# Nanobody substitutions against an SbsA Ig-like domain-containing protein

The target was an SbsA Ig-like domain-containing protein.

Target sequence: MDDFEIAKMYVAELNSAAPVTSNSQGQIVFPTPNTTWYVGERVNVTFNEGVPDETVAIFFFNKTDTLAGGPMNRTSFAFAVPPSAISVPENGTSLLLAVRRQNRYLQTVDSVVMHVVAHAP

Starting nanobody (numbered sequentially, not by an antibody scheme): QVQLVESGGGLVQPGGSLRLSCAASGFRFRFYSMNWYRQVPGQGLEWVTSISIEGRLNYADSVKGRFTVSRDNPKSTVSLQMNSLKPEDTGVYYCMAENSFRKGLQHWGQGTQVTVSS

Computed backbone of the complex, before any changes:
Amino acid sequence: MDDFEIAKMYVAELNSAAPVTSNSQGQIVFPTPNTTWYVGERVNVTFNEGVPDETVAIFFFNKTDTLAGGPMNRTSFAFAVPPSAISVPENGTSLLLAVRRQNRYLQTVDSVVMHVVAHAP
Amino acid sequence: QVQLVESGGGLVQPGGSLRLSCAASGFRFRFYSMNWYRQVPGQGLEWVTSISIEGRLNYADSVKGRFTVSRDNPKSTVSLQMNSLKPEDTGVYYCMAENSFRKGLQHWGQGTQVTVSS
């Protein structure tokens, strides 16, 4: 199952009436909810602790570009915010996803609602 | 109402076979990994096997090569084919579903008895 299929299932489950049993942010420490990123800014996605034998793919829901990823023997993944990451609609929100796998199989999805805008004030 | 209902247990001789089934209702089955556990009298619960939403199979060492887990998402069922049964396989077999996107959200069946004896 690829990252985009997993993302669609995850969002469908978040939108269901199922009982809340865990924080959707999971291991993500940064960004925090409602964080704003600016195009061209160098940012990190940071996890609470390393998870040996896991890999992560980091991207925004409904966008095709993987922002960062790799083995979770490290806790922080840096990149420059691309223009393609701008929230739609303008002044709207985006859902940042971290799809975490072990041995190529899904372990969990962590997420945070945030904003991406074109220019710093 | 959430339900998991196991069936197919019974008495069988060593070397025999049984097929267990677990029927799920009241939740979105395709979003859950499915597990079999067993309770041997006088011991704790033992994990037996799992099948993920992606179809990844895992087995306890004690059952590898003898047991096969499968799932049927359209029918909301998981099955356990048990071959070459041994007396130590005797116990109550439980079906358990865990949400792959809401970790810790679990549903348990009431169990089915499997007895392997001469």

All structures and outcomes here were inferred from computational predictions, not measured.

## Trial 1: S100D

In the presence of S100D, predicted binding appeared diminished relative to the starting design, which remained the baseline. The binder's Ser100, in CDR3, had only grazed target Gln107, and aspartate found no lasting partner. Binder Glu54 gained a salt bridge to target Arg101, so the contacts did not readily explain the decline.

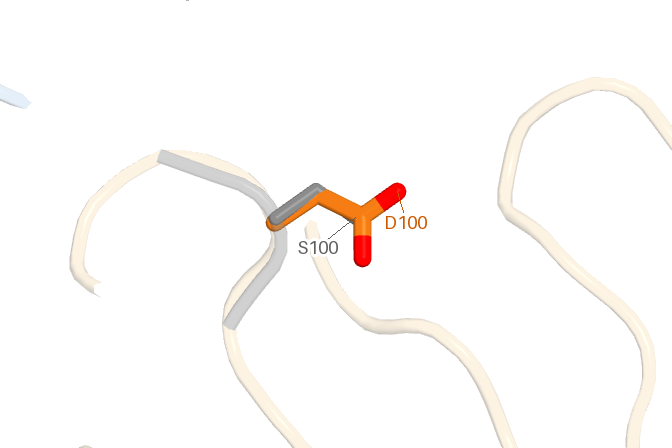
S100D, with the old side chain gray and the new one orange; target residues, otherwise blue, are too distant to be drawn. Only one of the repeated predictions is pictured each time, with dashes for its possible hydrogen bonds; the discussion ignores those that don't recur across predictions.

## Trial 2: R102K

Had R102K gone ahead, the baseline would have been the better predicted binder. In CDR3, Arg102 had formed a salt bridge with target Glu13. Lysine still touched Glu13, reached target Val20, and hydrogen-bonded to the target's Ser16 and the backbones of Glu13 and Ala18. Those additions apparently did not make up for the lost bridge.

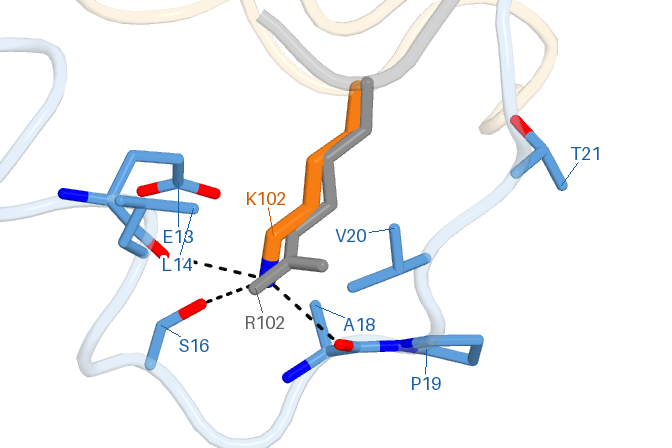
R102K beside target Glu13, Ser16, Ala18 and Val20.

## Trial 3: R102G

Once R102G was introduced, the modelled interaction weakened sharply. The binder could no longer be placed reliably on the target. Glycine removed the side chain that had paired with target Glu13, and may also have loosened CDR3.

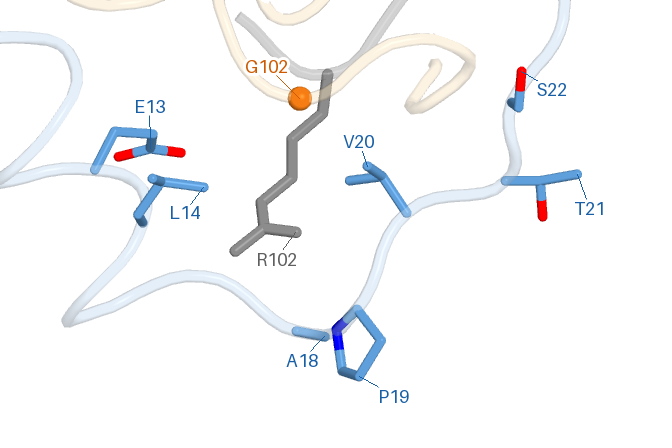
R102G near target Glu13, Ala18 and Val20.

## Trial 4: R56Y

R56Y was expected to improve binding, and it entered the baseline. In CDR2, Arg56 had rested against target Tyr105, whereas tyrosine lay against both Tyr105 and its neighbour Arg104. An aromatic ring plausibly suited this patch better than a positive charge close to another arginine.

The surroundings adjusted too. Binder Ser50 and Ser52 closed onto target Tyr105, and binder Ile53 traded target Met1 for Ile6. The predicted gain came despite lost hydrogen bonds from binder Arg28 and Glu54 to the target backbone at Ala12 and Leu106, respectively.

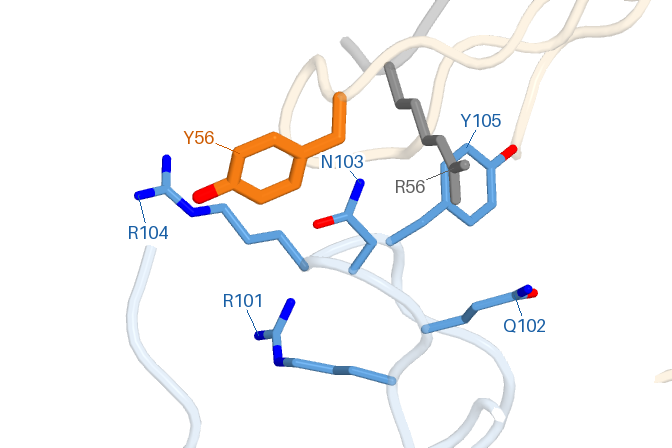
R56Y beside target Arg104 and Tyr105.

## Trial 5: F31S

Carrying F31S, the nanobody was predicted to be a weaker binder than the new baseline. Phe31, in CDR1, had covered Met9, Ala12 and Glu13 on the target helix. Serine hydrogen-bonded to Glu13 but gave up the other two, suggesting that the ring's nonpolar coverage was worth more. Binder Arg28 also lost a salt bridge it made to Glu13 in this baseline, and binder Ser50 and Ser52 left target Tyr105.

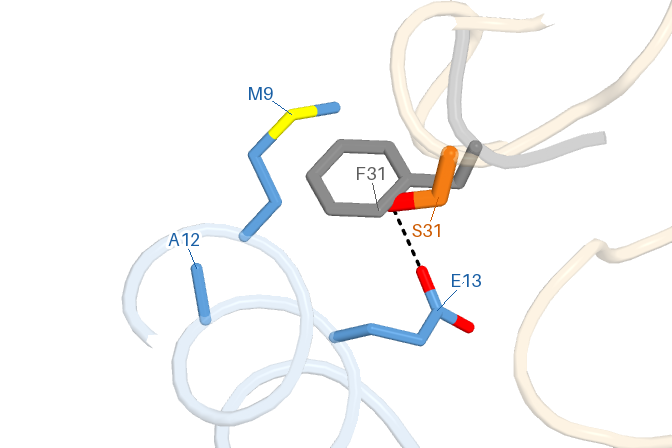
F31S beside target Met9, Ala12 and Glu13.

## Trial 6: S33Y

With S33Y present, computed binding appeared greatly diminished. Ser33, in CDR1, had sat at the edge of target Tyr105, and the much larger tyrosine made no consistent target contact. Binder Arg28 picked up the target's Ser16 and Ala12 backbone, while binder Ser50 lost Tyr105. There may have been too little room for a ring.

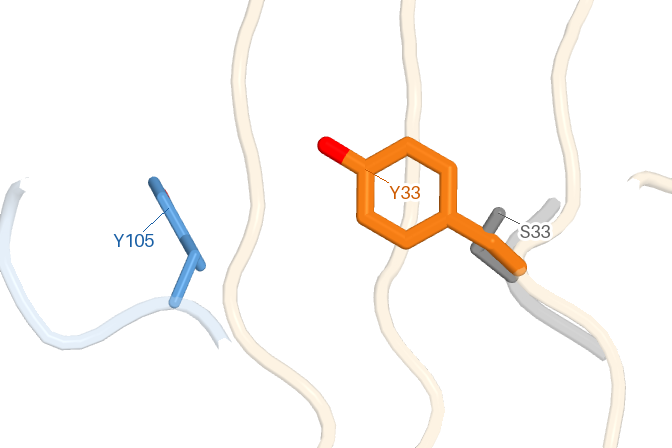
S33Y near target Tyr105.

## Trial 7: S100G

Adopting S100G would have left the baseline far ahead in predicted binding. Binder Ser100 had only skimmed target Leu106, Gln107 and Thr108, yet with glycine no dependable bound arrangement emerged. The serine may have mattered more for the shape of CDR3 than for direct contact.

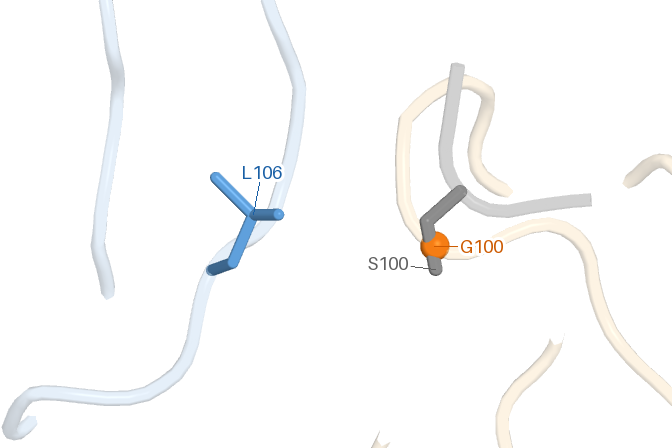
S100G near target Leu106.

## Trial 8: F101L

Once F101L was made, the predicted interaction became much weaker. The binder's Phe101, in CDR3, had spanned the target's helical Ile6, Met9, Tyr10 and Glu13 and its strand residues Leu106 and Val109. With leucine, the docking became uncertain. Hydrophobicity alone seemed insufficient, probably because bridging helix and strand took a broad, flat ring.

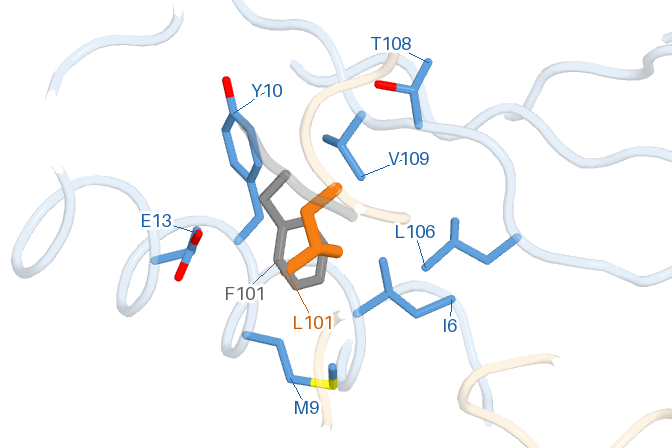
F101L among target Ile6, Met9, Tyr10, Glu13, Leu106 and Val109.

## Trial 9: R102K

R102K, now alongside Tyr56, was expected to weaken binding. Lysine hydrogen-bonded to target Glu13, Ser16 and Ala18, largely through their backbones, and touched Val20, but again lacked the Glu13 salt bridge. Binder Tyr56 added a hydrogen bond to target Arg104, and binder Lys103 met target Thr108. In both backgrounds, arginine's pairing with the carboxylate seemed to outweigh a wider spread of contacts.

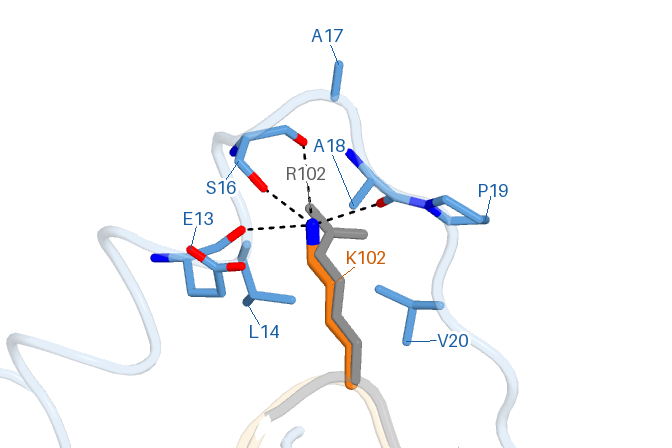
R102K beside target Glu13, Ser16, Ala18 and Val20.

## Trial 10: S100A

Carrying S100A, the nanobody was modelled as a far weaker binder than the baseline. Alanine brushed target Leu106, Gln107 and Thr108 just as serine had, and binder Lys103 gained contact with Thr108, so the contacts offered no explanation. Since aspartate, glycine and alanine all fell short, serine's hydroxyl may have helped organise the loop.

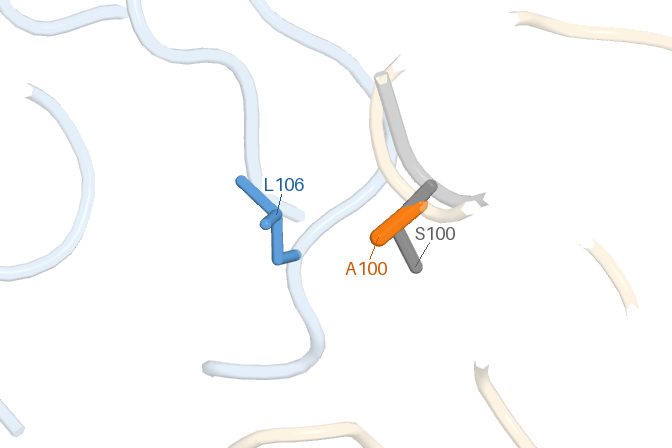
S100A near target Leu106.

## Trial 11: S52N

In the presence of S52N, predicted binding appeared much reduced. Ser52, in CDR2, had fitted against target Tyr105, while asparagine made only glancing contact with Tyr105 and Leu106. Binder Ser50, Ile53 and Tyr56 lost their packing with target Tyr105, Ile6 and Arg104, respectively. Binder Arg28 and Glu54 regained their hydrogen bonds to the target backbone, but the larger side chain had probably spoiled the loop's close fit.

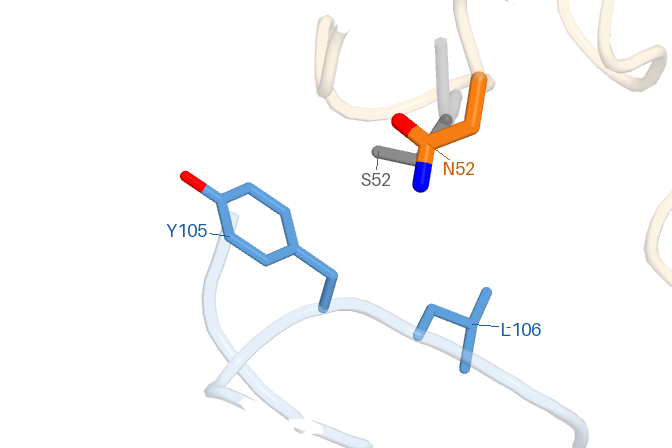
S52N beside target Tyr105 and Leu106.

## Trial 12: S52D

Had S52D been adopted, the baseline would have been the stronger binder in the prediction. Aspartate, like asparagine, only grazed target Tyr105 and Leu106. Binder Ser50 again lost target Tyr105, binder Ile53 lost Ile6, and binder Phe101 came away from Leu106. Both neutral and charged replacements had fared worse, which pointed to size as the shared problem.

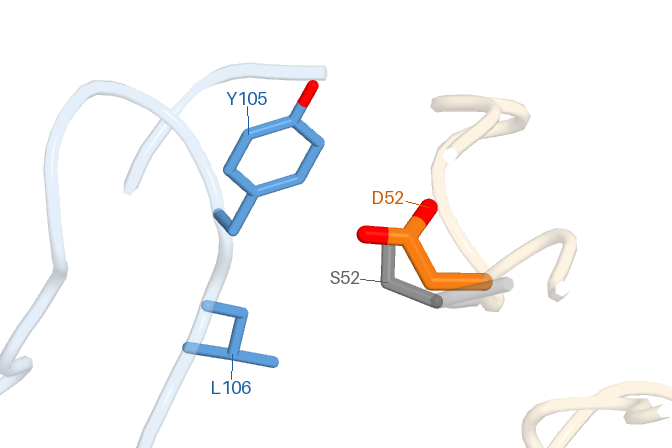
S52D beside target Tyr105 and Leu106.

## Trial 13: I53L

Once I53L was introduced, the modelled interaction strengthened, and the substitution joined R56Y in the baseline. At this CDR2 position, both isoleucine and leucine nestled against target Ile6, Met9 and Leu106, so no new partner accounted for the gain. Leucine branches farther from the backbone and may have fitted this hydrophobic patch more comfortably.

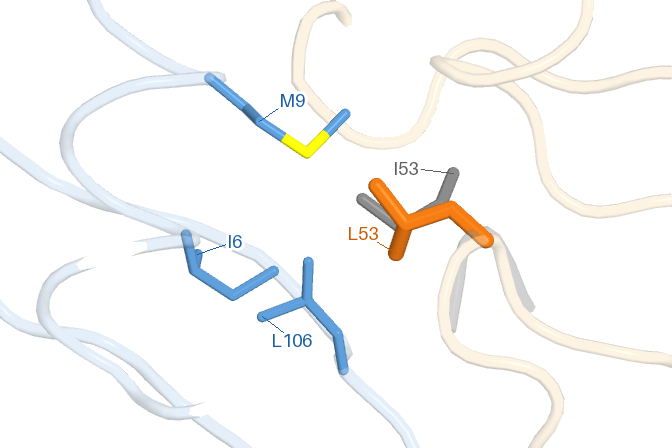
I53L beside target Ile6, Met9 and Leu106.

## Trial 14: L53N

L53N was expected to weaken binding severely. Binder Leu53 had lain against target Ile6, Met9 and Leu106, whereas the variant had no well-defined placement. Asparagine is close to leucine in size, but its polar amide was probably costly to bury among nonpolar side chains.

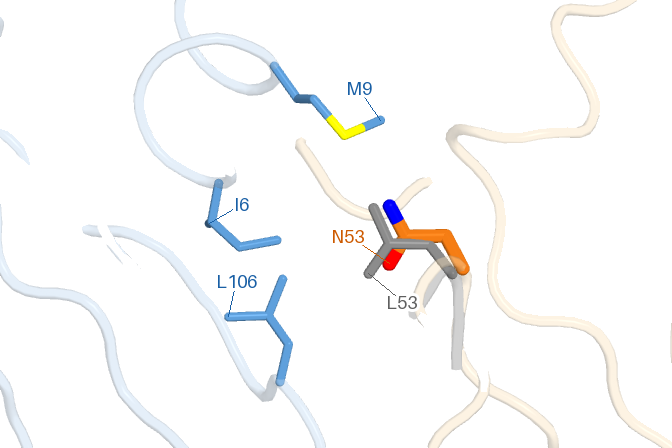
L53N laid onto the earlier design's pose, with target Ile6, Met9 and Leu106.

## Trial 15: N99S

Carrying N99S, the nanobody was predicted to bind far more weakly than the baseline. Asn99, in CDR3, had hydrogen-bonded to target Glu13, and with serine the complex could not be modelled with confidence. The shorter side chain may have been unable to reach the glutamate.

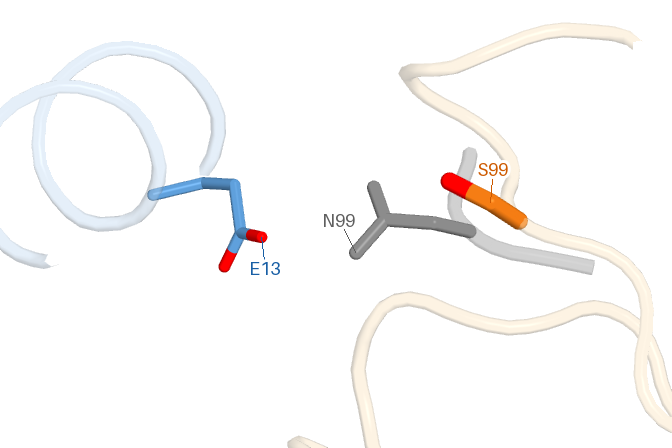
N99S near target Glu13.

## Trial 16: S33K

With S33K present, computed binding appeared sharply diminished. Lysine gave up serine's faint contact with target Tyr105 without finding a stable partner, and the binder shifted. Its Ser50 and Ser52 left Tyr105, its Leu53 moved from target Ile6 to Met1, and its Arg28 and Glu54 hydrogen-bonded to the target backbone at Ala12 and Met1. As with tyrosine, bulk at position 33 seemed to disturb the fit around Tyr105.

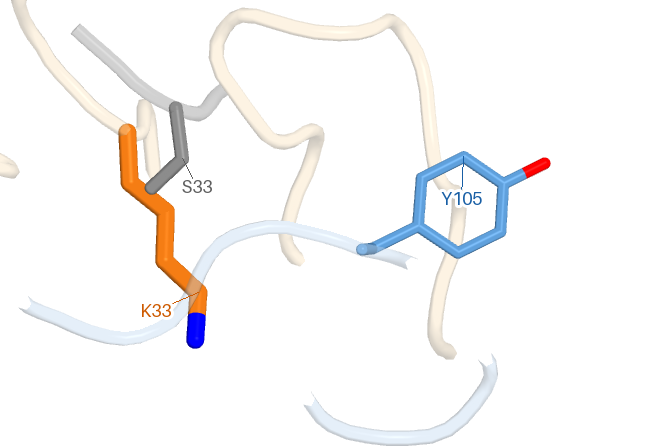
S33K near target Tyr105.

## Trial 17: Y56R

Had the reversion Y56R gone ahead, the baseline would have been by far the better predicted binder. Arginine kept target Tyr105 but lost tyrosine's packing and hydrogen bond with target Arg104. Binder Ser50 and Ser52 released Tyr105, and binder Arg28 lost its salt bridge to target Glu13. New contacts from binder Glu54 to Tyr105 and the Leu106 backbone did not compensate, supporting the value of Tyr56 with either leucine or isoleucine at 53.

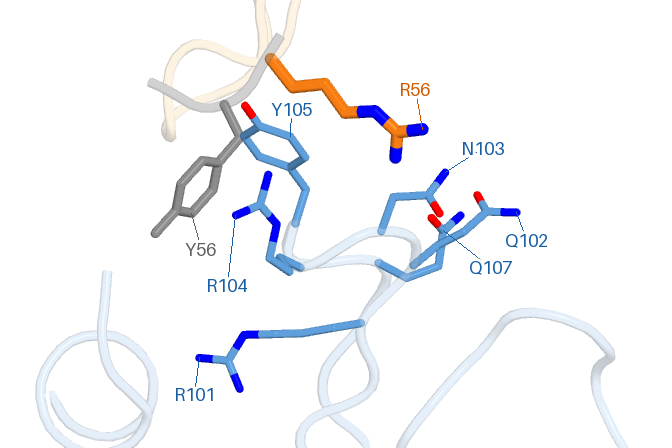
Y56R beside target Arg104 and Tyr105.

## Trial 18: L53E

Once L53E was introduced, the predicted interaction weakened greatly. Leucine's fit against target Ile6, Met9 and Leu106 gave way to an uncertain binding mode. Glutamate would have brought a charge into that nonpolar patch, which presumably suited it no better than it had suited asparagine.

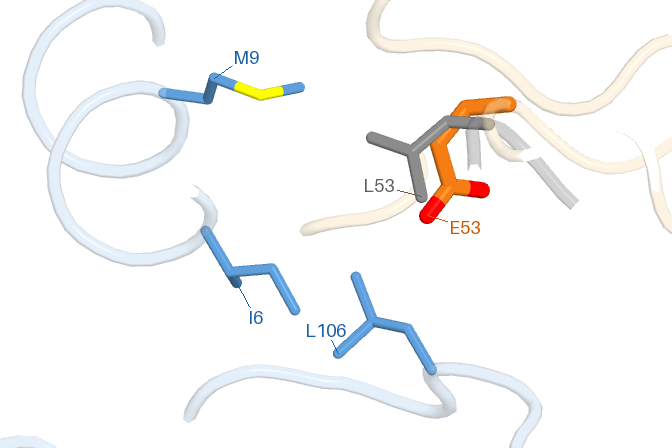
L53E near target Ile6, Met9 and Leu106.

## The design with R56Y and I53L

The best design carried R56Y and I53L, and was predicted to bind far better than the start, with a confidently modelled interface.

Final sequence: QVQLVESGGGLVQPGGSLRLSCAASGFRFRFYSMNWYRQVPGQGLEWVTSISLEGYLNYADSVKGRFTVSRDNPKSTVSLQMNSLKPEDTGVYYCMAENSFRKGLQHWGQGTQVTVSS

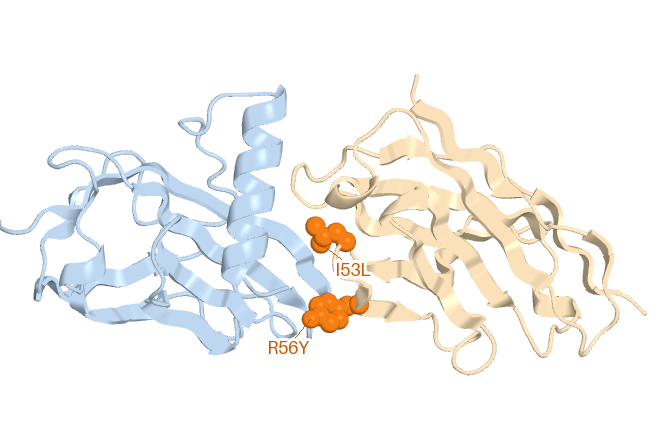
The whole final complex, with the target pale blue, the binder pale orange and the side chains changed by I53L and R56Y as orange spheres.

For the target's hydrophobic surface between helix and strand, the predictions favored binder Phe101 and Leu53, with Phe31 covering the helix nearby. Around target Glu13, they favored binder Arg102 as a salt-bridge partner and Asn99 as a hydrogen-bond donor. At target Arg104 and Tyr105, they favored an aromatic Tyr56 on the binder, with small serines at 33 and 52. Binder Ser100 was preferred despite its minimal contact.

Other binder contacts were never tested by substitution: Arg28 and Glu54 formed salt bridges with target Glu13 and Arg101, Ser50 and Asn58 lay against target Tyr105, and Lys103 met target Thr108.

On the binder, the predictions argued against polar or charged residues at 53, larger ones at 33 and 52, smaller ones at 31, 99, 100 and 101, arginine at 56, and even lysine at 102. Extra hydrogen bonds to the target backbone did not rescue designs that gave up close packing or a salt bridge to Glu13.